Mutating a minibinder against a gammaproteobacterial cytoplasmic protein

Target, a cytoplasmic protein from Gammaproteobacteria, or possibly one domain of it: MLVATGVNEKLGVNMSWEIKTLAVLLDKDENLAVSQEGDCLFLTSEHGIDAYVSLGGEQIIVESLLFAMSQVSNTAALNEAVLRSHKLFPLTTVGIVSVDGTEYYAAFGALSVNSSEDDIRLEIDFLFQNIEDMLDTYEEFIN

Starting binder, 69 residues: MEKTRREELLEQLREINRKYKAKRAAVSALSREYRRNTGNNDIEKIAEYVIDRLPSGDQDFIREFFRVE

Predicted starting complex, target first:
């Protein structure tokens, strides 16, 4: 059985993203401040909001902390609201992370390390927009 | 939402992330220090080194950072 060689073609494209190549890509965006510290990228939006880019196995992970769990008197109610409203925030979810013994709600997005440049830029754009929208949406739960 | 309230939540968010940024940078710097000084790239050894040098409350964060148990 012969297989035509052109059928499997992806012309020079199958490079997984690495922190260095992500830094170069994202630094082209005039609306972002990008800095690298080892295996971490730090992004700052034009509104002064920080996000953090890392690689976790086969994922590019972008993340930003929203507010501390201690600022929420009824976490069960907020958690249910988060789960029921997840479609309001395209390409971004909310989770809980622990930092220095303190739990925070965090905005979180994940992409394949093989994602296109356009997909990565879109994810970053949505992340920053969603952060502000999430604060507005969940404000009633935050003290 | 009141303009002052929104600005307060955003400033709190910025402060939280500034501290988180500093913690991530510290973990990364200690990882680089260990690798440079020892030539050892064993991720479990790196995580042990970092855990020993940061506050005990950071242990879960550091283990997740390096994806170790």
């Amino acid at each position: 059985m012969l297989v035509a060689t052109g059928v499997n073609e992806k012309l020079g494209v199958n490079m997984s993203w690495e922190i260095k190549t992500l830094a170069v890509l994202l630094d082209k965006d005039e609306n972002l401040a990008v800095s690298q510290e080892g295996d971490c990228l730090f992004l700052t939006s034009e509104h002064g909001i920080d996000a953090y880019v890392s690689l976790g196995g086969e994922q590019i992970i972008v993340e930003s902390l929203l507010f501390a769990m201690s600022q929420v008197s009824n976490t069960a109610a907020l958690n249910e609201a988060v789960l029921r409203s997840h479609k309001l925030f395209p390409l971004t979810t909310v989770g809980i992370v622990s930092v220095d013994g303190t739990e925070y709600y965090a905005a979180f997005g994940a992409l394949s390390v093989n994602s296109s440049e356009d997909d990565i830029r879109l994810e970053i754009d949505f992340l920053f927009q969603n952060i502000e929208d999430m604060l507005d949406t969940y404000e009633e739960f935050i003290n | 939402m009141e303009k002052t309230r929104r600005e307060e939540l955003l400033e709190q968010l910025r402060e939280i992330n500034r501290k988180y940024k500093a913690k991530r940078a510290a973990v990364s710097a200690l990882s680089r220090e260990y690798r440079r000084n020892t030539g050892n790239n064993d991720i479990e050894k790196i995580a042990e080194y970092v855990i020993d040098r940061l506050p005990s409350g950071d242990q879960d964060f550091i283990r997740e950072f390096f994806r170790v148990e």

The binder's first helix lay across target strands bearing Phe42, Tyr52, Leu65 and Val99, with its N-terminal end against the target helix carrying Leu135, Asp136 and Glu139. Acidic target residues, including Glu37 and Asp100, bordered this largely hydrophobic surface. All structures and binding outcomes here were computed, and none came from experiment. Each design was made by mutating the parent, the best binder up to that point, and was compared with it.

1. I16V+Y20E was predicted to diminish binding sharply. In the parent, Ile16 packed against target Leu65, Phe67 and Tyr104, while Tyr20 rested on target Tyr52, Leu65 and Val99 and hydrogen-bonded to Glu63. The design had no reliable pose. Shortening one side chain and placing an acid near Glu63 could each have hurt.

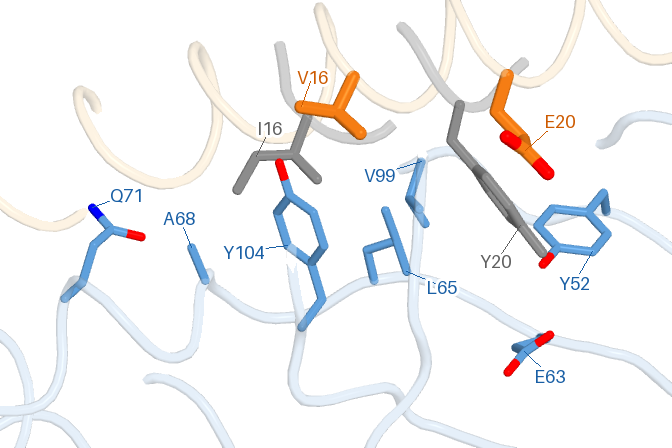
I16V+Y20E near target Tyr52, Glu63, Leu65 and Tyr104, with old side chains gray, new ones orange and target residues blue. The close-ups each come from a single predicted structure, whose polar contacts are dashed; the description keeps to bonds found in a majority of the models.

2. R5W+K23I came out far behind in the prediction. Arg5 had formed a salt bridge with target Glu139 and a hydrogen bond to the Ile142 backbone, and Lys23 had paired with target Asp100. Neither replacement could supply a positive charge, though without a dependable pose the cause remained uncertain.

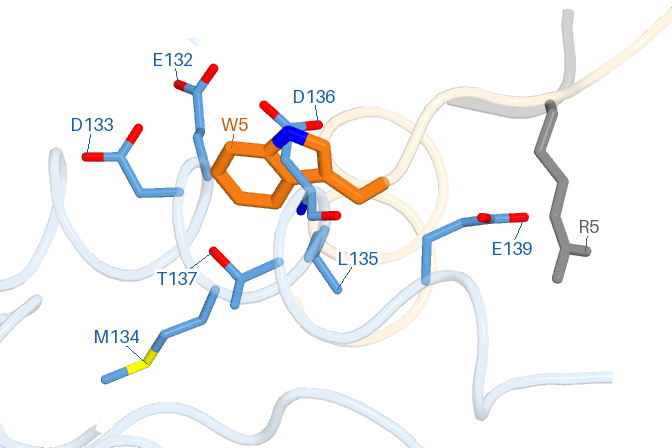
R5W laid onto the parent's pose, near target Leu135, Asp136 and Glu139.

3. For N17F+R32Y, the prediction was much diminished binding. Asn17 had hydrogen-bonded to target Tyr52, Ser64 and the Leu65 backbone, and Arg32 had paired with target Glu37. No clear pose emerged. A phenyl ring cannot reproduce an amide's hydrogen bonds, but the lost charge may also have mattered.

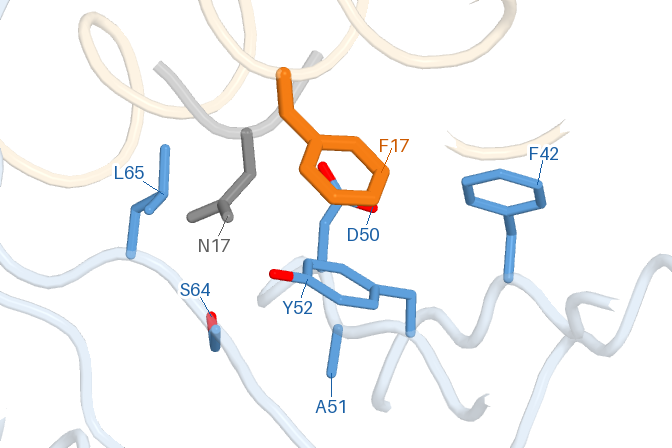
N17F among target Asp50, Tyr52, Ser64 and Leu65.

4. R14Q+G57Q came out behind in the prediction. Arg14 had donated hydrogen bonds to the backbone of target His47 and Gly48, and binder Gly57 had bonded backbone to backbone with target Gly101. The new pose was uncertain. Glutamine has less reach than arginine and less backbone freedom than glycine, so either mutation could have been responsible.

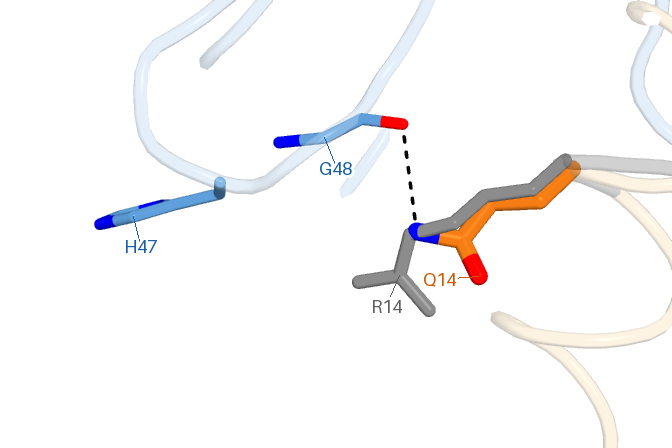
R14Q beside target His47 and Gly48.

5. R5Y+Y20E was predicted to diminish binding greatly. It removed the charge facing target Glu139 and again put a carboxylate beside target Leu65, Val99 and Glu63. The binder could not be placed reliably. This second setback cast suspicion on Glu20 without isolating it.

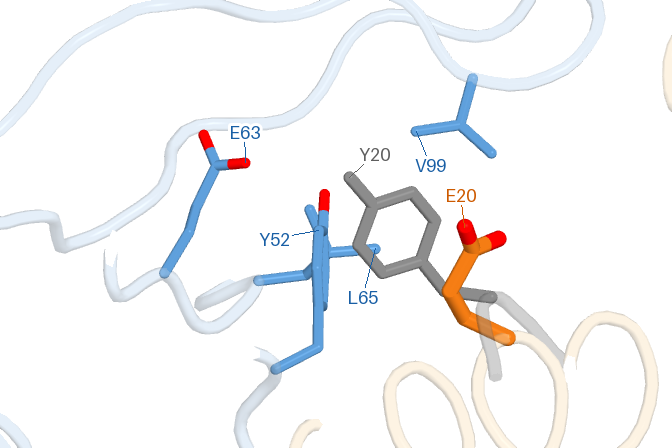
Y20E near target Tyr52, Glu63, Leu65 and Val99.

6. R14N+R24E fell far behind in the prediction. Arg24 had lain against target Phe42 and Tyr52, a poor setting for a short acidic side chain, and asparagine was probably too short to inherit Arg14's bonds to the target backbone. With no trustworthy pose, both explanations were conjecture.

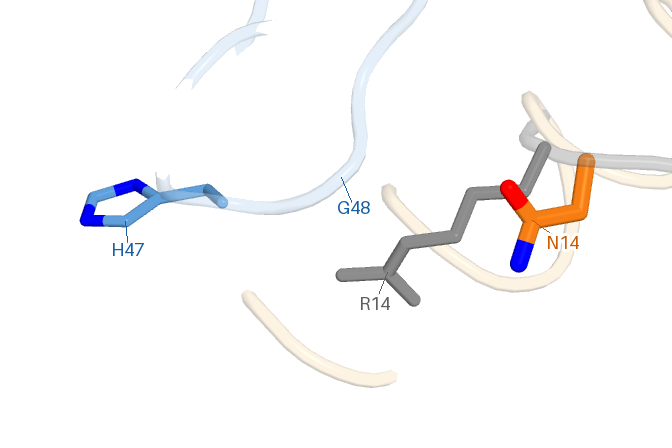
R14N laid onto the parent's pose, beside target His47 and Gly48.

7. Predicted binding was also greatly diminished by R5F+R14W. Aromatic rings replaced the arginines that had engaged target Glu139 and the His47–Gly48 backbone, and no convincing pose resulted. Bulk was apparently no substitute for polar contacts in at least one of these places.

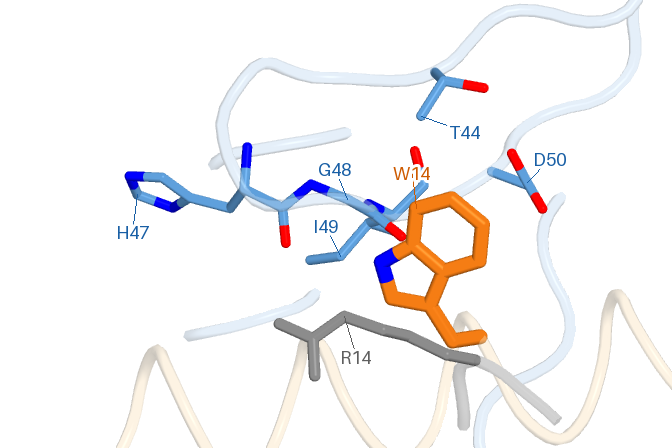
R14W laid onto the parent's pose, near target His47, Gly48 and Asp50.

8. Y20A was predicted to boost binding, and it became the parent. Alanine only grazed target Leu65 and Val99, giving up tyrosine's packing and its bond to Glu63. Elsewhere, binder Lys21 gained a salt bridge with target Asp50 and binder Ala29 reached target Glu37, although some packing on target Val99 and Gly56 was lost. Removing the ring may have let the helix settle better. Set beside the Y20E designs, this suggested a preference for a small, uncharged residue.

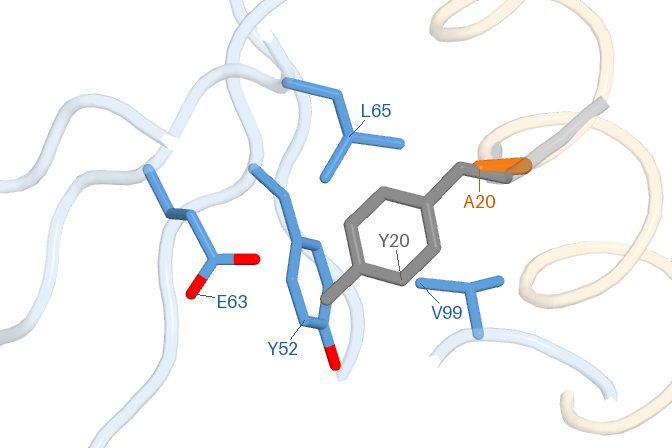
Y20A near target Tyr52, Glu63, Leu65 and Val99.

9. R5K+R6F came out level in the prediction and was not kept. Lys5 hydrogen-bonded to the backbone of target Glu139 and Ile142 but lacked arginine's salt bridge. Phe6 exchanged a salt bridge to target Glu132 and Asp136 for packing on those residues and Leu135. The added packing may have offset the lost charge pairing.

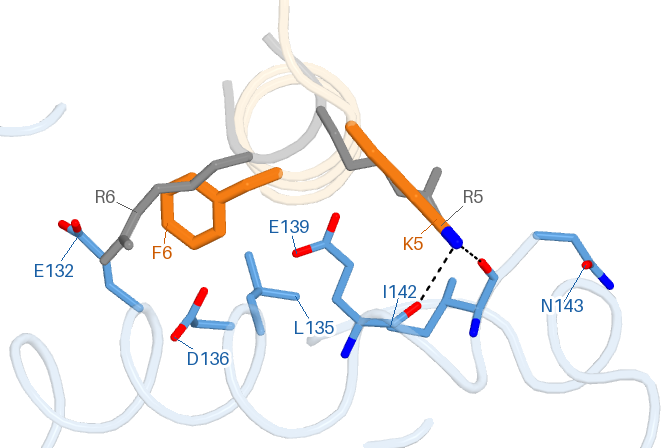
R5K+R6F beside target Glu132, Leu135, Asp136, Glu139 and Ile142.

10. R24V+S28I was predicted to diminish binding severely. Arg24 had covered target Phe42 and Tyr52, and Ser28 had hydrogen-bonded to the backbone of target Glu37. The design lacked a credible pose. Valine offers less reach across the rings, while isoleucine adds bulk and has no hydroxyl.

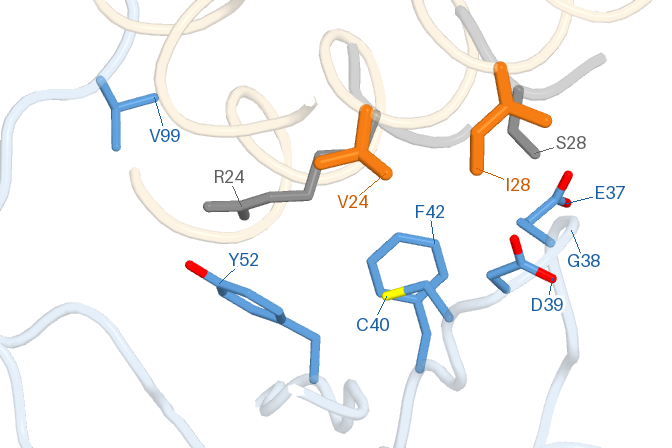
R24V+S28I near target Glu37, Asp39, Phe42 and Tyr52.

11. D58H left predicted binding about the same. Asp58 had sat close to the like charge of target Asp100, whereas histidine hydrogen-bonded to that residue and packed against it. The tidier local chemistry brought no overall advantage, perhaps because this contact was peripheral, and Asp58 stayed.

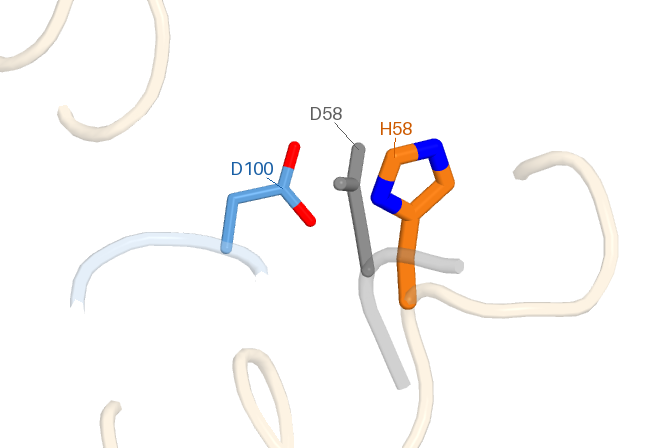
D58H beside target Asp100, with the old binder laid onto the new pose.

12. K21R+I43R came out ahead in the prediction, and both mutations were carried forward. Arg21 kept lysine's contacts with target Phe42 and Asp50, adding a salt bridge to Glu37 and hydrogen bonds to Ser35 and Thr44. Its broad guanidinium group can serve several partners at once. Nearby, binder Ser28 and Arg35 engaged target Asp39. Position 43 had no stable target contact before or after, making Arg21 the likelier contributor, though it was not tested alone.

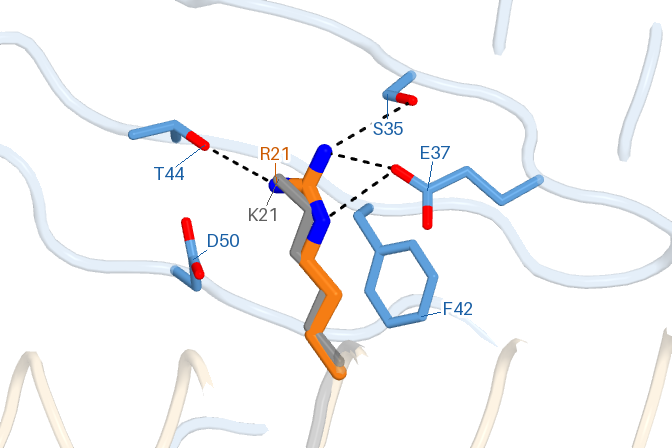
K21R among target Ser35, Glu37, Phe42, Thr44 and Asp50.

13. R24I+R67G was predicted to boost binding and became the next parent. Ile24 kept the packing on target Phe42 and Tyr52 but gave up arginine's salt bridge with Glu63. Binder position 67 only brushed the target in either form. Binder Ala25 regained packing on target Phe42, while Arg21 lost target Thr44 and Asp50. A sizable hydrocarbon plausibly suited the aromatic patch, although the two mutations were not separated.

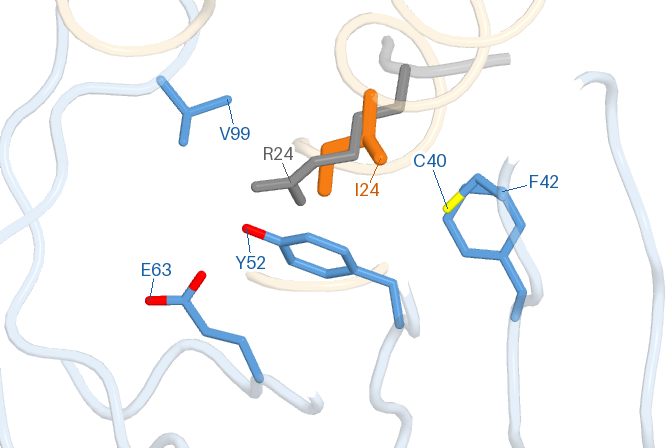
R24I near target Phe42, Tyr52 and Glu63.

14. With A25L, the design came out far behind in the prediction. Leucine extended alanine's packing on target Phe42 to Glu37 and Cys40, but binder Ser28 lost its hydrogen bonds to the target backbone at Glu37 and Asp39. The larger side chain probably propped the helix away from that turn, gaining packing at the expense of close polar contacts.

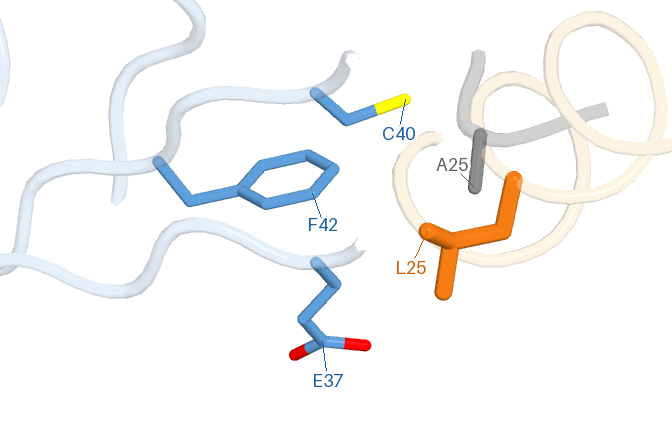
A25L against target Glu37, Cys40 and Phe42.

15. K23S made little difference to predicted binding and was not adopted. Lysine had packed on target Val99 and Asp100 and formed a salt bridge with the latter, whereas serine scarcely reached either. That salt bridge therefore appeared dispensable in this parent.

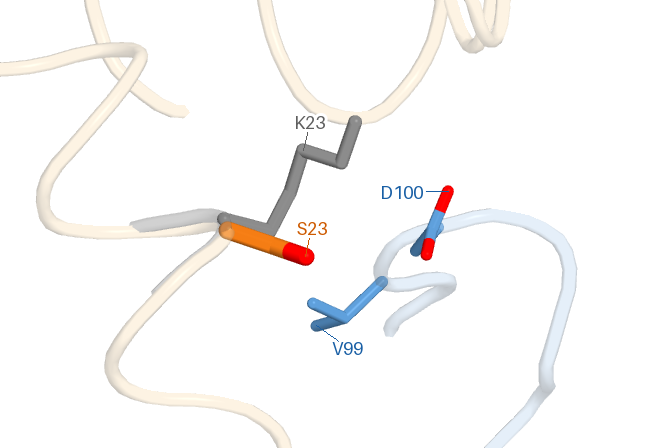
K23S beside target Val99 and Asp100.

16. Q12M+K23L was predicted to diminish binding steeply. Met12 lost glutamine's hydrogen bond to target Gln71. Leu23 still packed on target Val99 and Asp100, without the salt bridge. Since serine had been tolerated at 23, the missing charge was an unlikely explanation. The lost Gln71 bond, or a hydrophobic group against Asp100, fitted better.

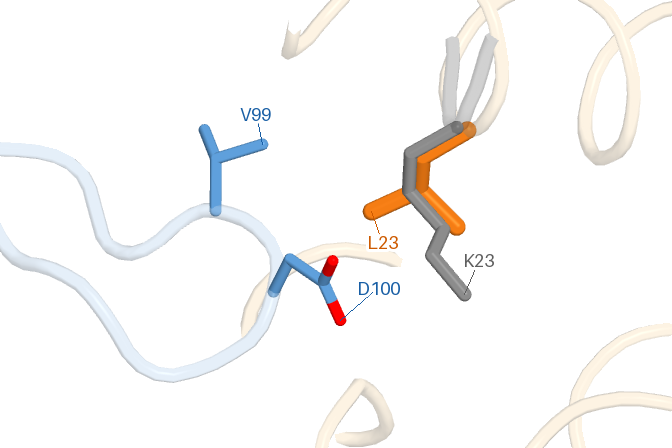
K23L beside target Val99 and Asp100.

17. R5K+L13S came out behind in the prediction. Lys5 again lacked the salt bridge to target Glu139. Ser13 touched target Leu66 and hydrogen-bonded to the Leu65 backbone, but lost leucine's packing on Leu135. R5K had been tolerated alongside R6F, so the underfilled hydrophobic site was the more probable cause.

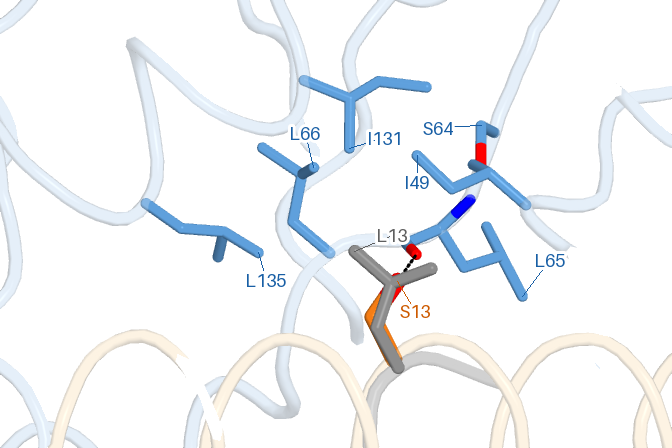
L13S near target Leu65, Leu66, Ile131 and Leu135.

18. S28I+N40D was predicted to diminish binding heavily. Ser28 had hydrogen-bonded to the backbone of target Glu37, Asp39 and Cys40, but isoleucine merely packed on Glu37. Binder Ser31 also lost target Asp39, and Ala25 lost target Phe42. Binder position 40 made no lasting target contact in either form, which pointed to Ile28 disrupting the close fit.

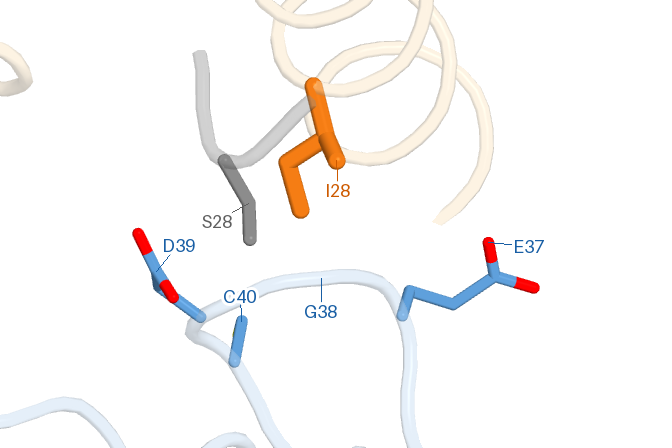
S28I beside target Glu37, Gly38, Asp39 and Cys40.

19. R5K+S28I came out far behind in the prediction. It replaced the arginine paired with target Glu139 and the serine bonded to the target's Glu37–Cys40 turn, leaving no reliable pose. Every design containing S28I had fared much worse than its parent, whatever the accompanying mutation, which strongly implicated the isoleucine.

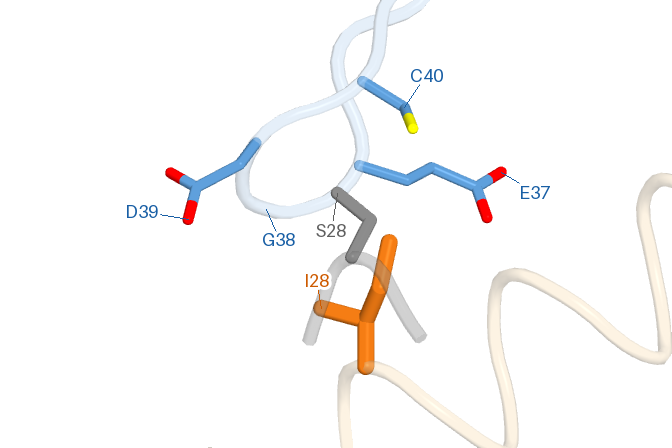
S28I near the target residues from Glu37 to Cys40.

The best binder was design 13, carrying Y20A+K21R+R24I+I43R+R67G. It came out far ahead of the starting binder in the prediction, with a confidently modelled interface.

Final sequence: MEKTRREELLEQLREINRKARAKIAAVSALSREYRRNTGNNDREKIAEYVIDRLPSGDQDFIREFFGVE

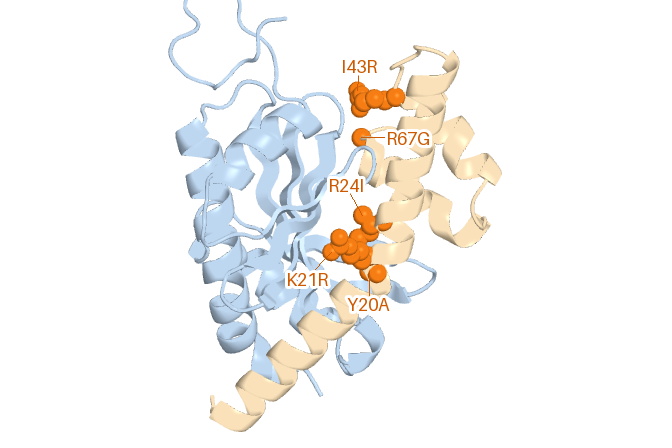
The final complex, with the target pale blue, the binder pale orange and side chains that differ from the start as orange spheres.

The predictions favored a closely seated first helix with hydrophobic residues matched to the available space. Binder Leu13 covered target Leu66 and Leu135, Ile16 covered target Leu65, Phe67 and Tyr104, and Ile24 covered target Phe42 and Tyr52. Alanine was preferred at binder positions 20 and 25, where larger residues made more local contact yet came out behind.

Around this core, the favored design placed Ser28 against the target's Glu37–Cys40 backbone, Arg21 toward target Ser35 and Glu37, and Arg32 and Arg35 toward target Asp39. It retained Arg5 at target Glu139, Gln12 at target Gln71, and Arg14 and Asn17 bonded to the target backbone, although the evidence for these came only from paired mutations. Binder positions 6, 23 and 58 allowed some variation.

The predictions argued most clearly against added bulk at binder positions 25 and 28. More tentatively, they disfavored acids at 20 and 24, aromatic rings at 5, 14 and 17, branched hydrophobic residues at 23, and a small polar residue at 13.